User: A site on acyl carrier protein 2 from Cupriavidus oxalaticus has nonpolar side chains bordered by acids and bases. How can a binder cover the greasy surface while accommodating those charges?

Target: MPPMVPLTVPPMAPSRPRPDGRGASLVTDSIKLVGMAMTHDEIFARIAAVLQDSFEIDADRIRPEARLYEDLDIDSIDAVDLLVKLKPMLDKPLKPEQFKSVRTIEDVVQALALLIDSDSAATA

Starting 78-residue minibinder: MSEEELRKEIERLLEELSEKAEKVGGGPFVAKEIKRIKDYLPEIEKTSKDKKEKLELLIVFLEREIEELEEEIKELEN

Modelled complex:
Amino acid sequence: MPPMVPLTVPPMAPSRPRPDGRGASLVTDSIKLVGMAMTHDEIFARIAAVLQDSFEIDADRIRPEARLYEDLDIDSIDAVDLLVKLKPMLDKPLKPEQFKSVRTIEDVVQALALLIDSDSAATA
Amino acid sequence: MSEEELRKEIERLLEELSEKAEKVGGGPFVAKEIKRIKDYLPEIEKTSKDKKEKLELLIVFLEREIEELEEEIKELEN
């Protein structure tokens, strides 16, 4: 019985050619469909990043129940700026009426989540 | 709505805000806010991005403030 060891070893030595991966564009389309379902925590993290970077608010003040004006000193103009800075996470226009009752960070999270999830009003 | 129509609506809402604030003795506080908004409007016009969204959001927040004042006026008139 000839030792098959040399033949077994050579198939392992040449790594399989790596596909160039350029066909991943189809996978990108699938990821985009999944990406439209952002989680509450992902939305909150985006808001927290903007509050820290643009408004210099300490991370320990950034809680869901924090009120934008009373607790974080974010006035109406600052709130407009905040929401526009968050717009790139959407693939659709803002719906301003959904932000009318926004008082807390959690209110912003909920309004953005509704925009990301909801198109059913347009189909009615 | 066009950006010009949105800007005209903001100016109308600012006037309404001022008038209603006078009825409840809030004129001085509201005058500061109106000035800040009037100073902000030229900044919005200078940007080529997000003008419409900024104007629409500002309208929404002004309407909320006016509704709060309307509730106060209603209490005084009843």

Expert: Initially, binder helix 3 lays Leu57 and Phe61 against target Val80 and Leu83, while helix 2 covers target Ile77. Salt bridges reach target Asp75, Lys87, Lys100 and Arg103. All structures and binding effects here are computed predictions, not measurements. Each step is compared with the reference, the best design so far.

User: Is the E53L variant a stronger or weaker binder than the start?

Expert: Stronger, by prediction, so it becomes the reference. On binder helix 3, leucine gives up glutamate's salt bridge to target Lys87 but still touches Lys87 and Leu94, and adds Val84 and Pro96. Nonpolar packing may be worth more here than the charge pair. Binder Arg36 also gains a bridge to target Asp78.

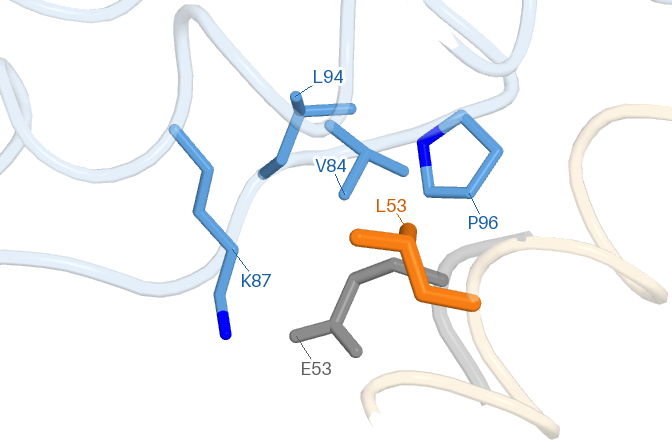
E53L, with the old side chain gray, the new orange, and target Val84, Lys87, Leu94 and Pro96 blue. These views use one predicted model apiece and draw its polar contacts as dashes; a bond that most other predictions lack is treated as absent in the text.

User: If L53M is made, does binding suffer?

Expert: Yes, predicted binding suffers, and Leu53 stays. Methionine keeps target Lys87 and Leu94 but loses Val84 and Pro96. A flexible, unbranched chain may settle here less readily than a branched one.

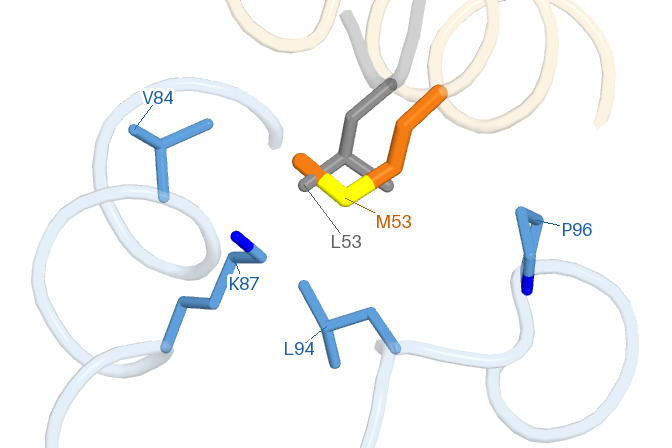
L53M beside target Val84, Lys87, Leu94 and Pro96.

User: E56A: good idea or bad for binding?

Expert: Neither, as modelled binding holds steady, and Glu56 stays. Either side chain on helix 3 touches target Pro96, suggesting that the carboxylate adds little.

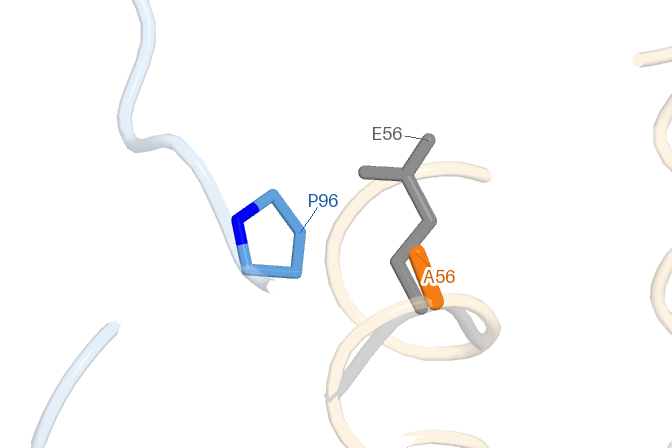
E56A near target Pro96, with the old binder overlaid on the new pose.

User: Does F61H bind more strongly or weakly than the reference?

Expert: More weakly in the prediction, so it is dropped. Phenylalanine on helix 3 rests against target Ser76, Ala79 and Val80. Histidine keeps Ser76 and hydrogen-bonds to target Tyr69, which apparently cannot repay leaving the nonpolar Ala79 and Val80.

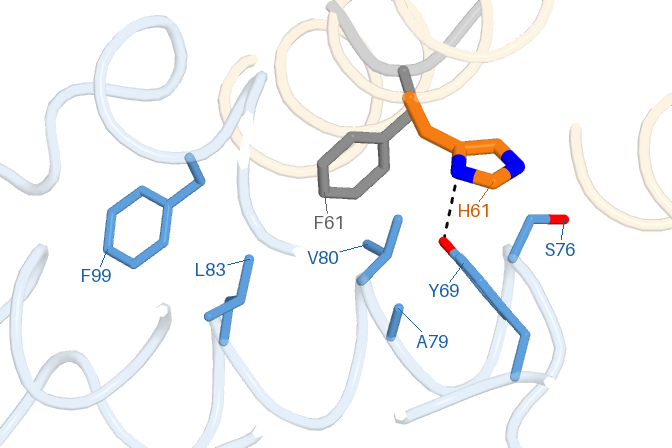
F61H among target Tyr69, Ser76, Ala79 and Val80.

User: Would E68I hurt binding?

Expert: No, predicted binding improves, making this the reference. The helix 3 glutamate forms a salt bridge with target Arg103, whereas isoleucine lies against both Arg103 and Tyr69. The aromatic ring and arginine's hydrocarbon stem plausibly suit a nonpolar neighbour. Binder Glu33 also gains a hydrogen bond to the backbone of target Ser76.

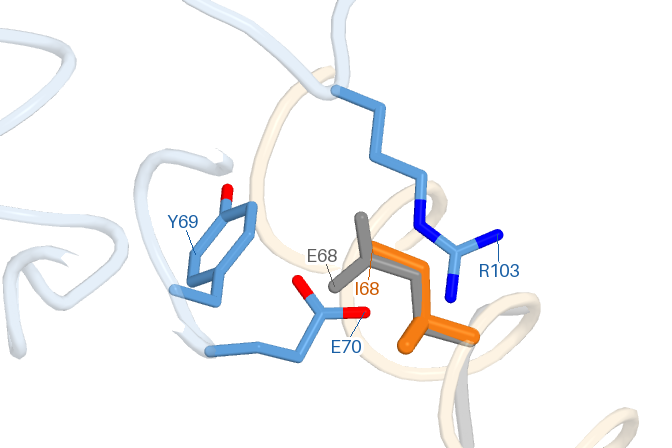
E68I near target Tyr69, Glu70 and Arg103, with the old binder overlaid on the new pose.

User: Is E56A a good or bad idea on this new reference?

Expert: Neither, with computed binding about level. Alanine again preserves the contact with target Pro96, and the binder keeps Glu56.

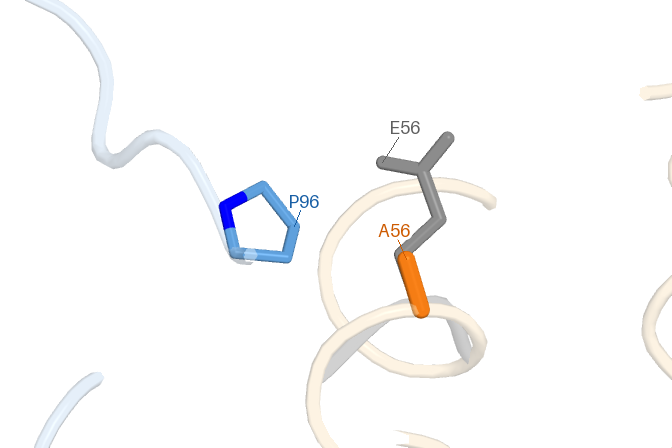
E56A beside target Pro96.

User: Is R64I stronger or weaker?

Expert: Stronger as modelled, and it is carried forward. Arginine on helix 3 touches target Ser101 and Val102 and hydrogen-bonds to the latter's backbone, but sits near the positive Arg103. Isoleucine instead nestles against target Tyr69, Lys100 and Val102. Less repulsion and new packing probably outweigh the lost hydrogen bond.

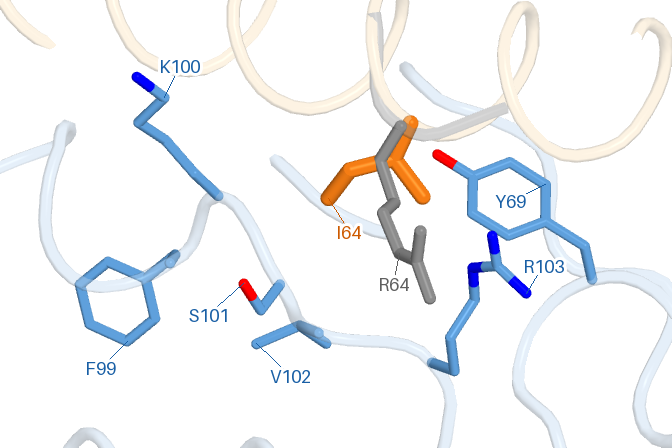
R64I among target Tyr69, Lys100, Ser101, Val102 and Arg103.

User: Would binding suffer with K8A?

Expert: No, it is expected to hold steady. Neither lysine nor alanine at this helix 1 position makes lasting contact with the target. The reference is unchanged.

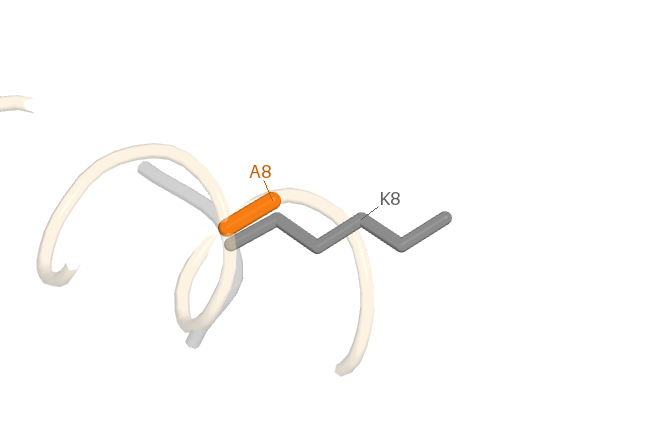
K8A, with no target residue close enough to draw.

User: F29Y+R36K+F61Y: good idea or bad?

Expert: Bad, with a large drop in predicted binding, so none is kept. On binder helix 2, Tyr29 loses phenylalanine's glancing contact with target Asp75, while Lys36 bridges to Asp75 but lets go of Asp78 and Ile77. Binder Tyr61 still packs against target Ser76, Ala79 and Leu83 and rests on Tyr69, but the backbone hydrogen bonds with Tyr69 and Ser76 disappear. No substitution can be blamed individually.

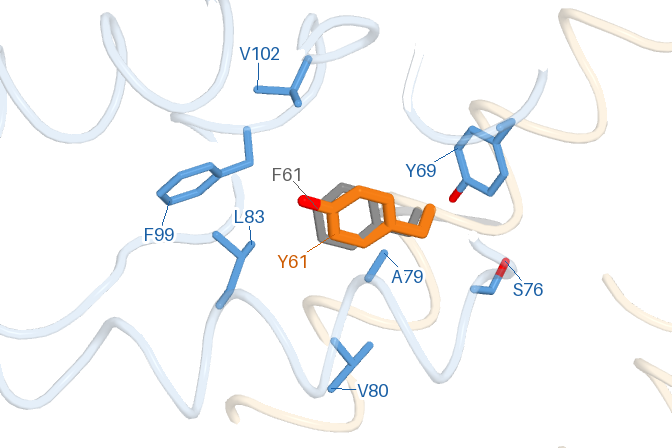
F61Y among target Tyr69, Ser76, Ala79 and Leu83.

User: Does V60W strengthen or weaken binding?

Expert: It weakens predicted binding greatly, so Val60 stays. Valine on helix 3 meets target Pro96, Phe99 and Lys100, and tryptophan exchanges Phe99 for Glu97. Its bulky ring may not fit where valine does.

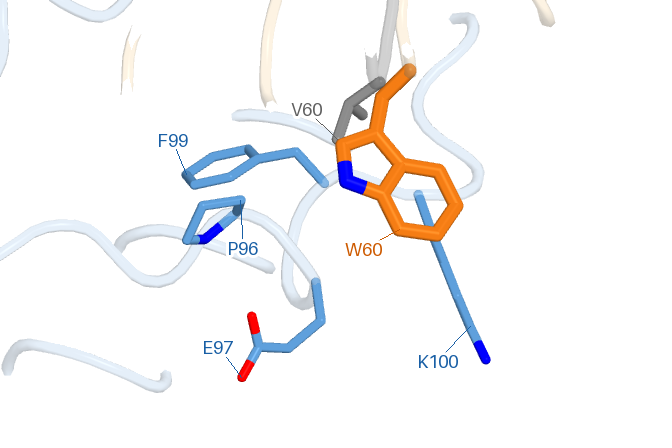
V60W beside target Pro96, Glu97, Phe99 and Lys100.

User: If F61I is made, does binding suffer?

Expert: Yes, severely in the prediction, and Phe61 stays. Isoleucine touches target Tyr69, Ser76, Ala79 and Val80, but loses Leu83 and the backbone hydrogen bonds. Binder Leu62 and Glu65 also lose their contacts with target Ser76. Being nonpolar seems insufficient here without phenylalanine's reach and flat shape.

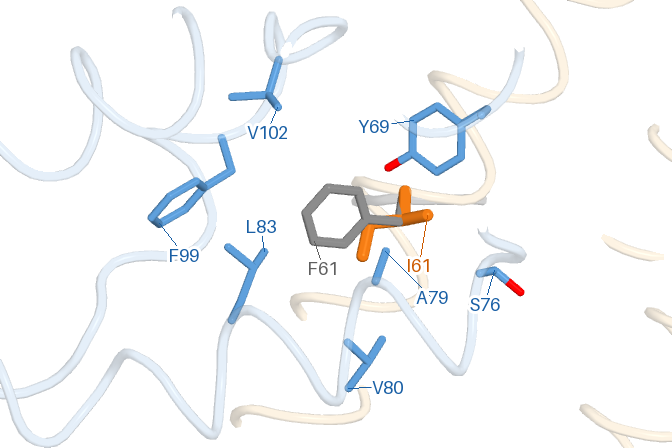
F61I among target Tyr69, Ser76, Ala79, Val80 and Leu83.

User: Is Y40F good or bad for binding?

Expert: Neither, since predicted binding is about the same, and Tyr40 remains. Both rings on helix 2 lean on target Ile77, so the hydroxyl appears dispensable.

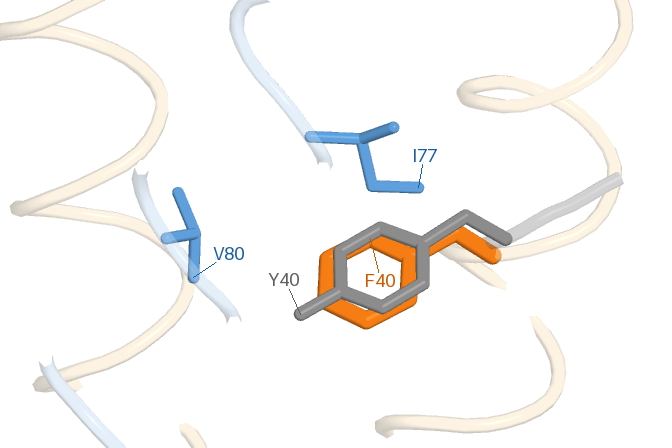
Y40F near target Ile77 and Val80.

User: Is I37V+K52M+E65H stronger or weaker than the reference?

Expert: Stronger, as computed, and all three are carried forward. Binder Val37 on helix 2 preserves the contact with target Ile77, while position 52 on helix 3 has no persistent target contact before or after. Binder His65 stays against target Tyr69 but loses glutamate's hydrogen bond to Ser76. Elsewhere, binder Phe29 settles onto target Asp73 and Asp75. Removing a negative charge near this acidic stretch might help, but the substitutions' contributions cannot be separated.

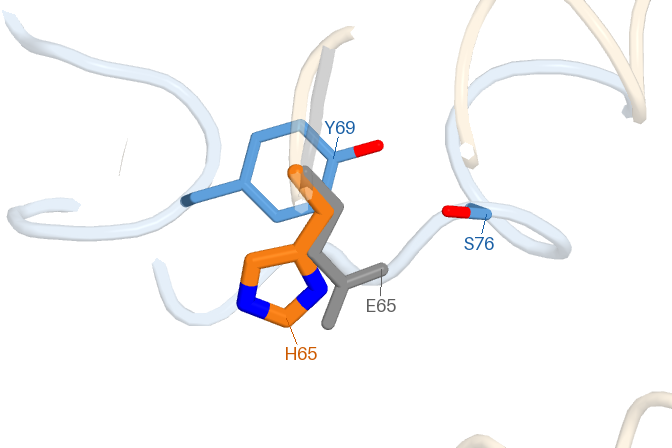
E65H beside target Tyr69 and Ser76.

User: Would L53V cost any binding?

Expert: No, modelled binding holds, and the reference keeps Leu53. Valine retains target Leu94 while losing Lys87 and Pro96. Contacts alone therefore do not explain why valine is tolerated and methionine is not, though compact branching may matter.

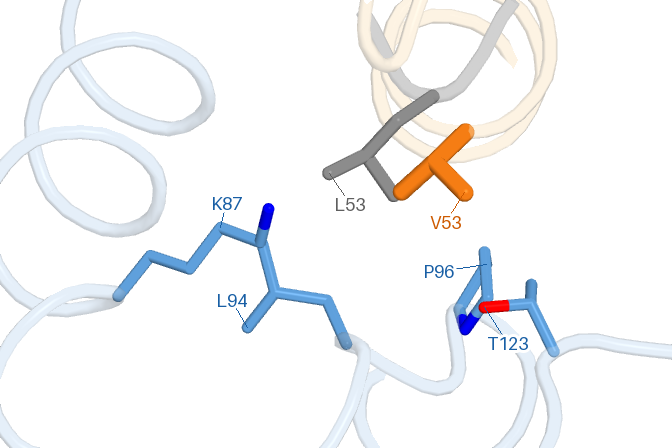
L53V near target Lys87, Leu94 and Pro96.

User: E33D+F61D+E67R: good idea or bad?

Expert: Bad, as predicted binding drops, and the set is discarded. Binder Asp33 on helix 2 keeps the hydrogen bonds to target Ser76 but sits near the like-charged Asp75. Binder Asp61 hydrogen-bonds to target Tyr69 and Ser76 while abandoning Ala79, Leu83 and Val102. Binder Arg67 on helix 3 replaces a salt bridge to target Arg103 with a hydrogen bond to the Lys100 backbone. Any of these could contribute.

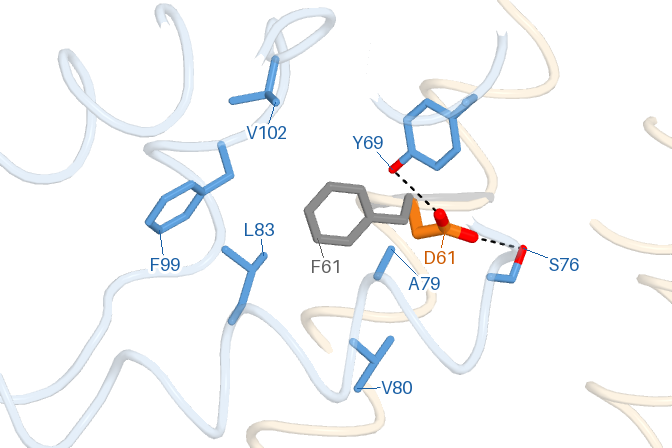
F61D among target Tyr69, Ser76, Ala79, Leu83 and Val102.

User: Is the R36L variant stronger or weaker?

Expert: Weaker by prediction, so Arg36 stays. Arginine pairs with target Asp75 and Asp78 and lies against Ile77, whereas leucine only grazes Asp75 and Ile77. Binder Phe29 also loses target Asp73 and Asp75. This acidic patch seems to prefer a long, positive side chain.

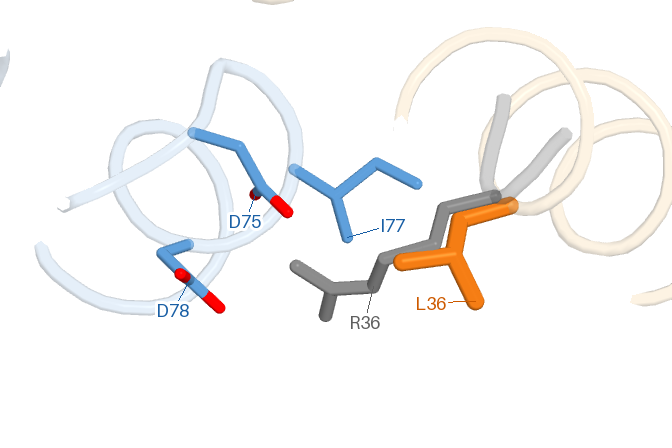
R36L beside target Asp75, Ile77 and Asp78.

User: Which design is best overall, and what does this target want?

Expert: The best carries I37V+K52M+E53L+R64I+E65H+E68I. It is predicted to bind far better than the start, with a confidently modelled interface.

Its sequence: MSEEELRKEIERLLEELSEKAEKVGGGPFVAKEIKRVKDYLPEIEKTSKDKMLKLELLIVFLEIHIEILEEEIKELEN

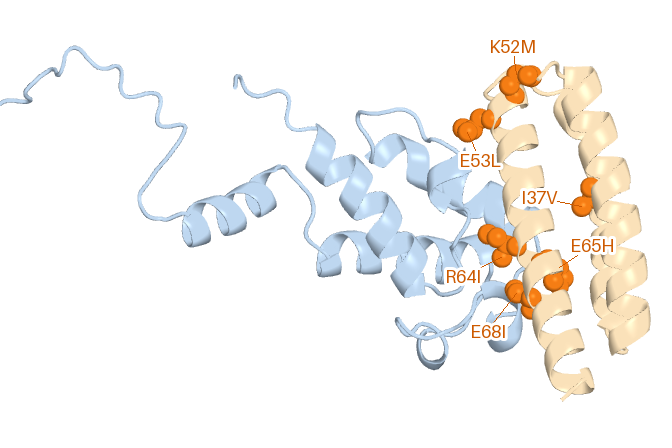
The final complex, with the target pale blue, the binder pale orange and side chains differing from the start as orange spheres.

The predictions favor a nonpolar face on binder helix 3, with Phe61 against target Ala79, Leu83 and Val102, a small Val60 against Phe99, and Leu57 and Leu58 over Val80. Around these, they favor branched aliphatic side chains over the original charges: leucine or valine at binder position 53 beside target Leu94, and isoleucines at 64 and 68 beside target Tyr69. On helix 2, they favor keeping Arg36 opposite target Asp75 and Asp78.

Binder positions 8 and 56 tolerate alanine, and 40 tolerates phenylalanine. The predictions argue against methionine at 53, tryptophan's bulk at 60, replacing the phenyl ring at 61, and trading arginine for leucine at 36.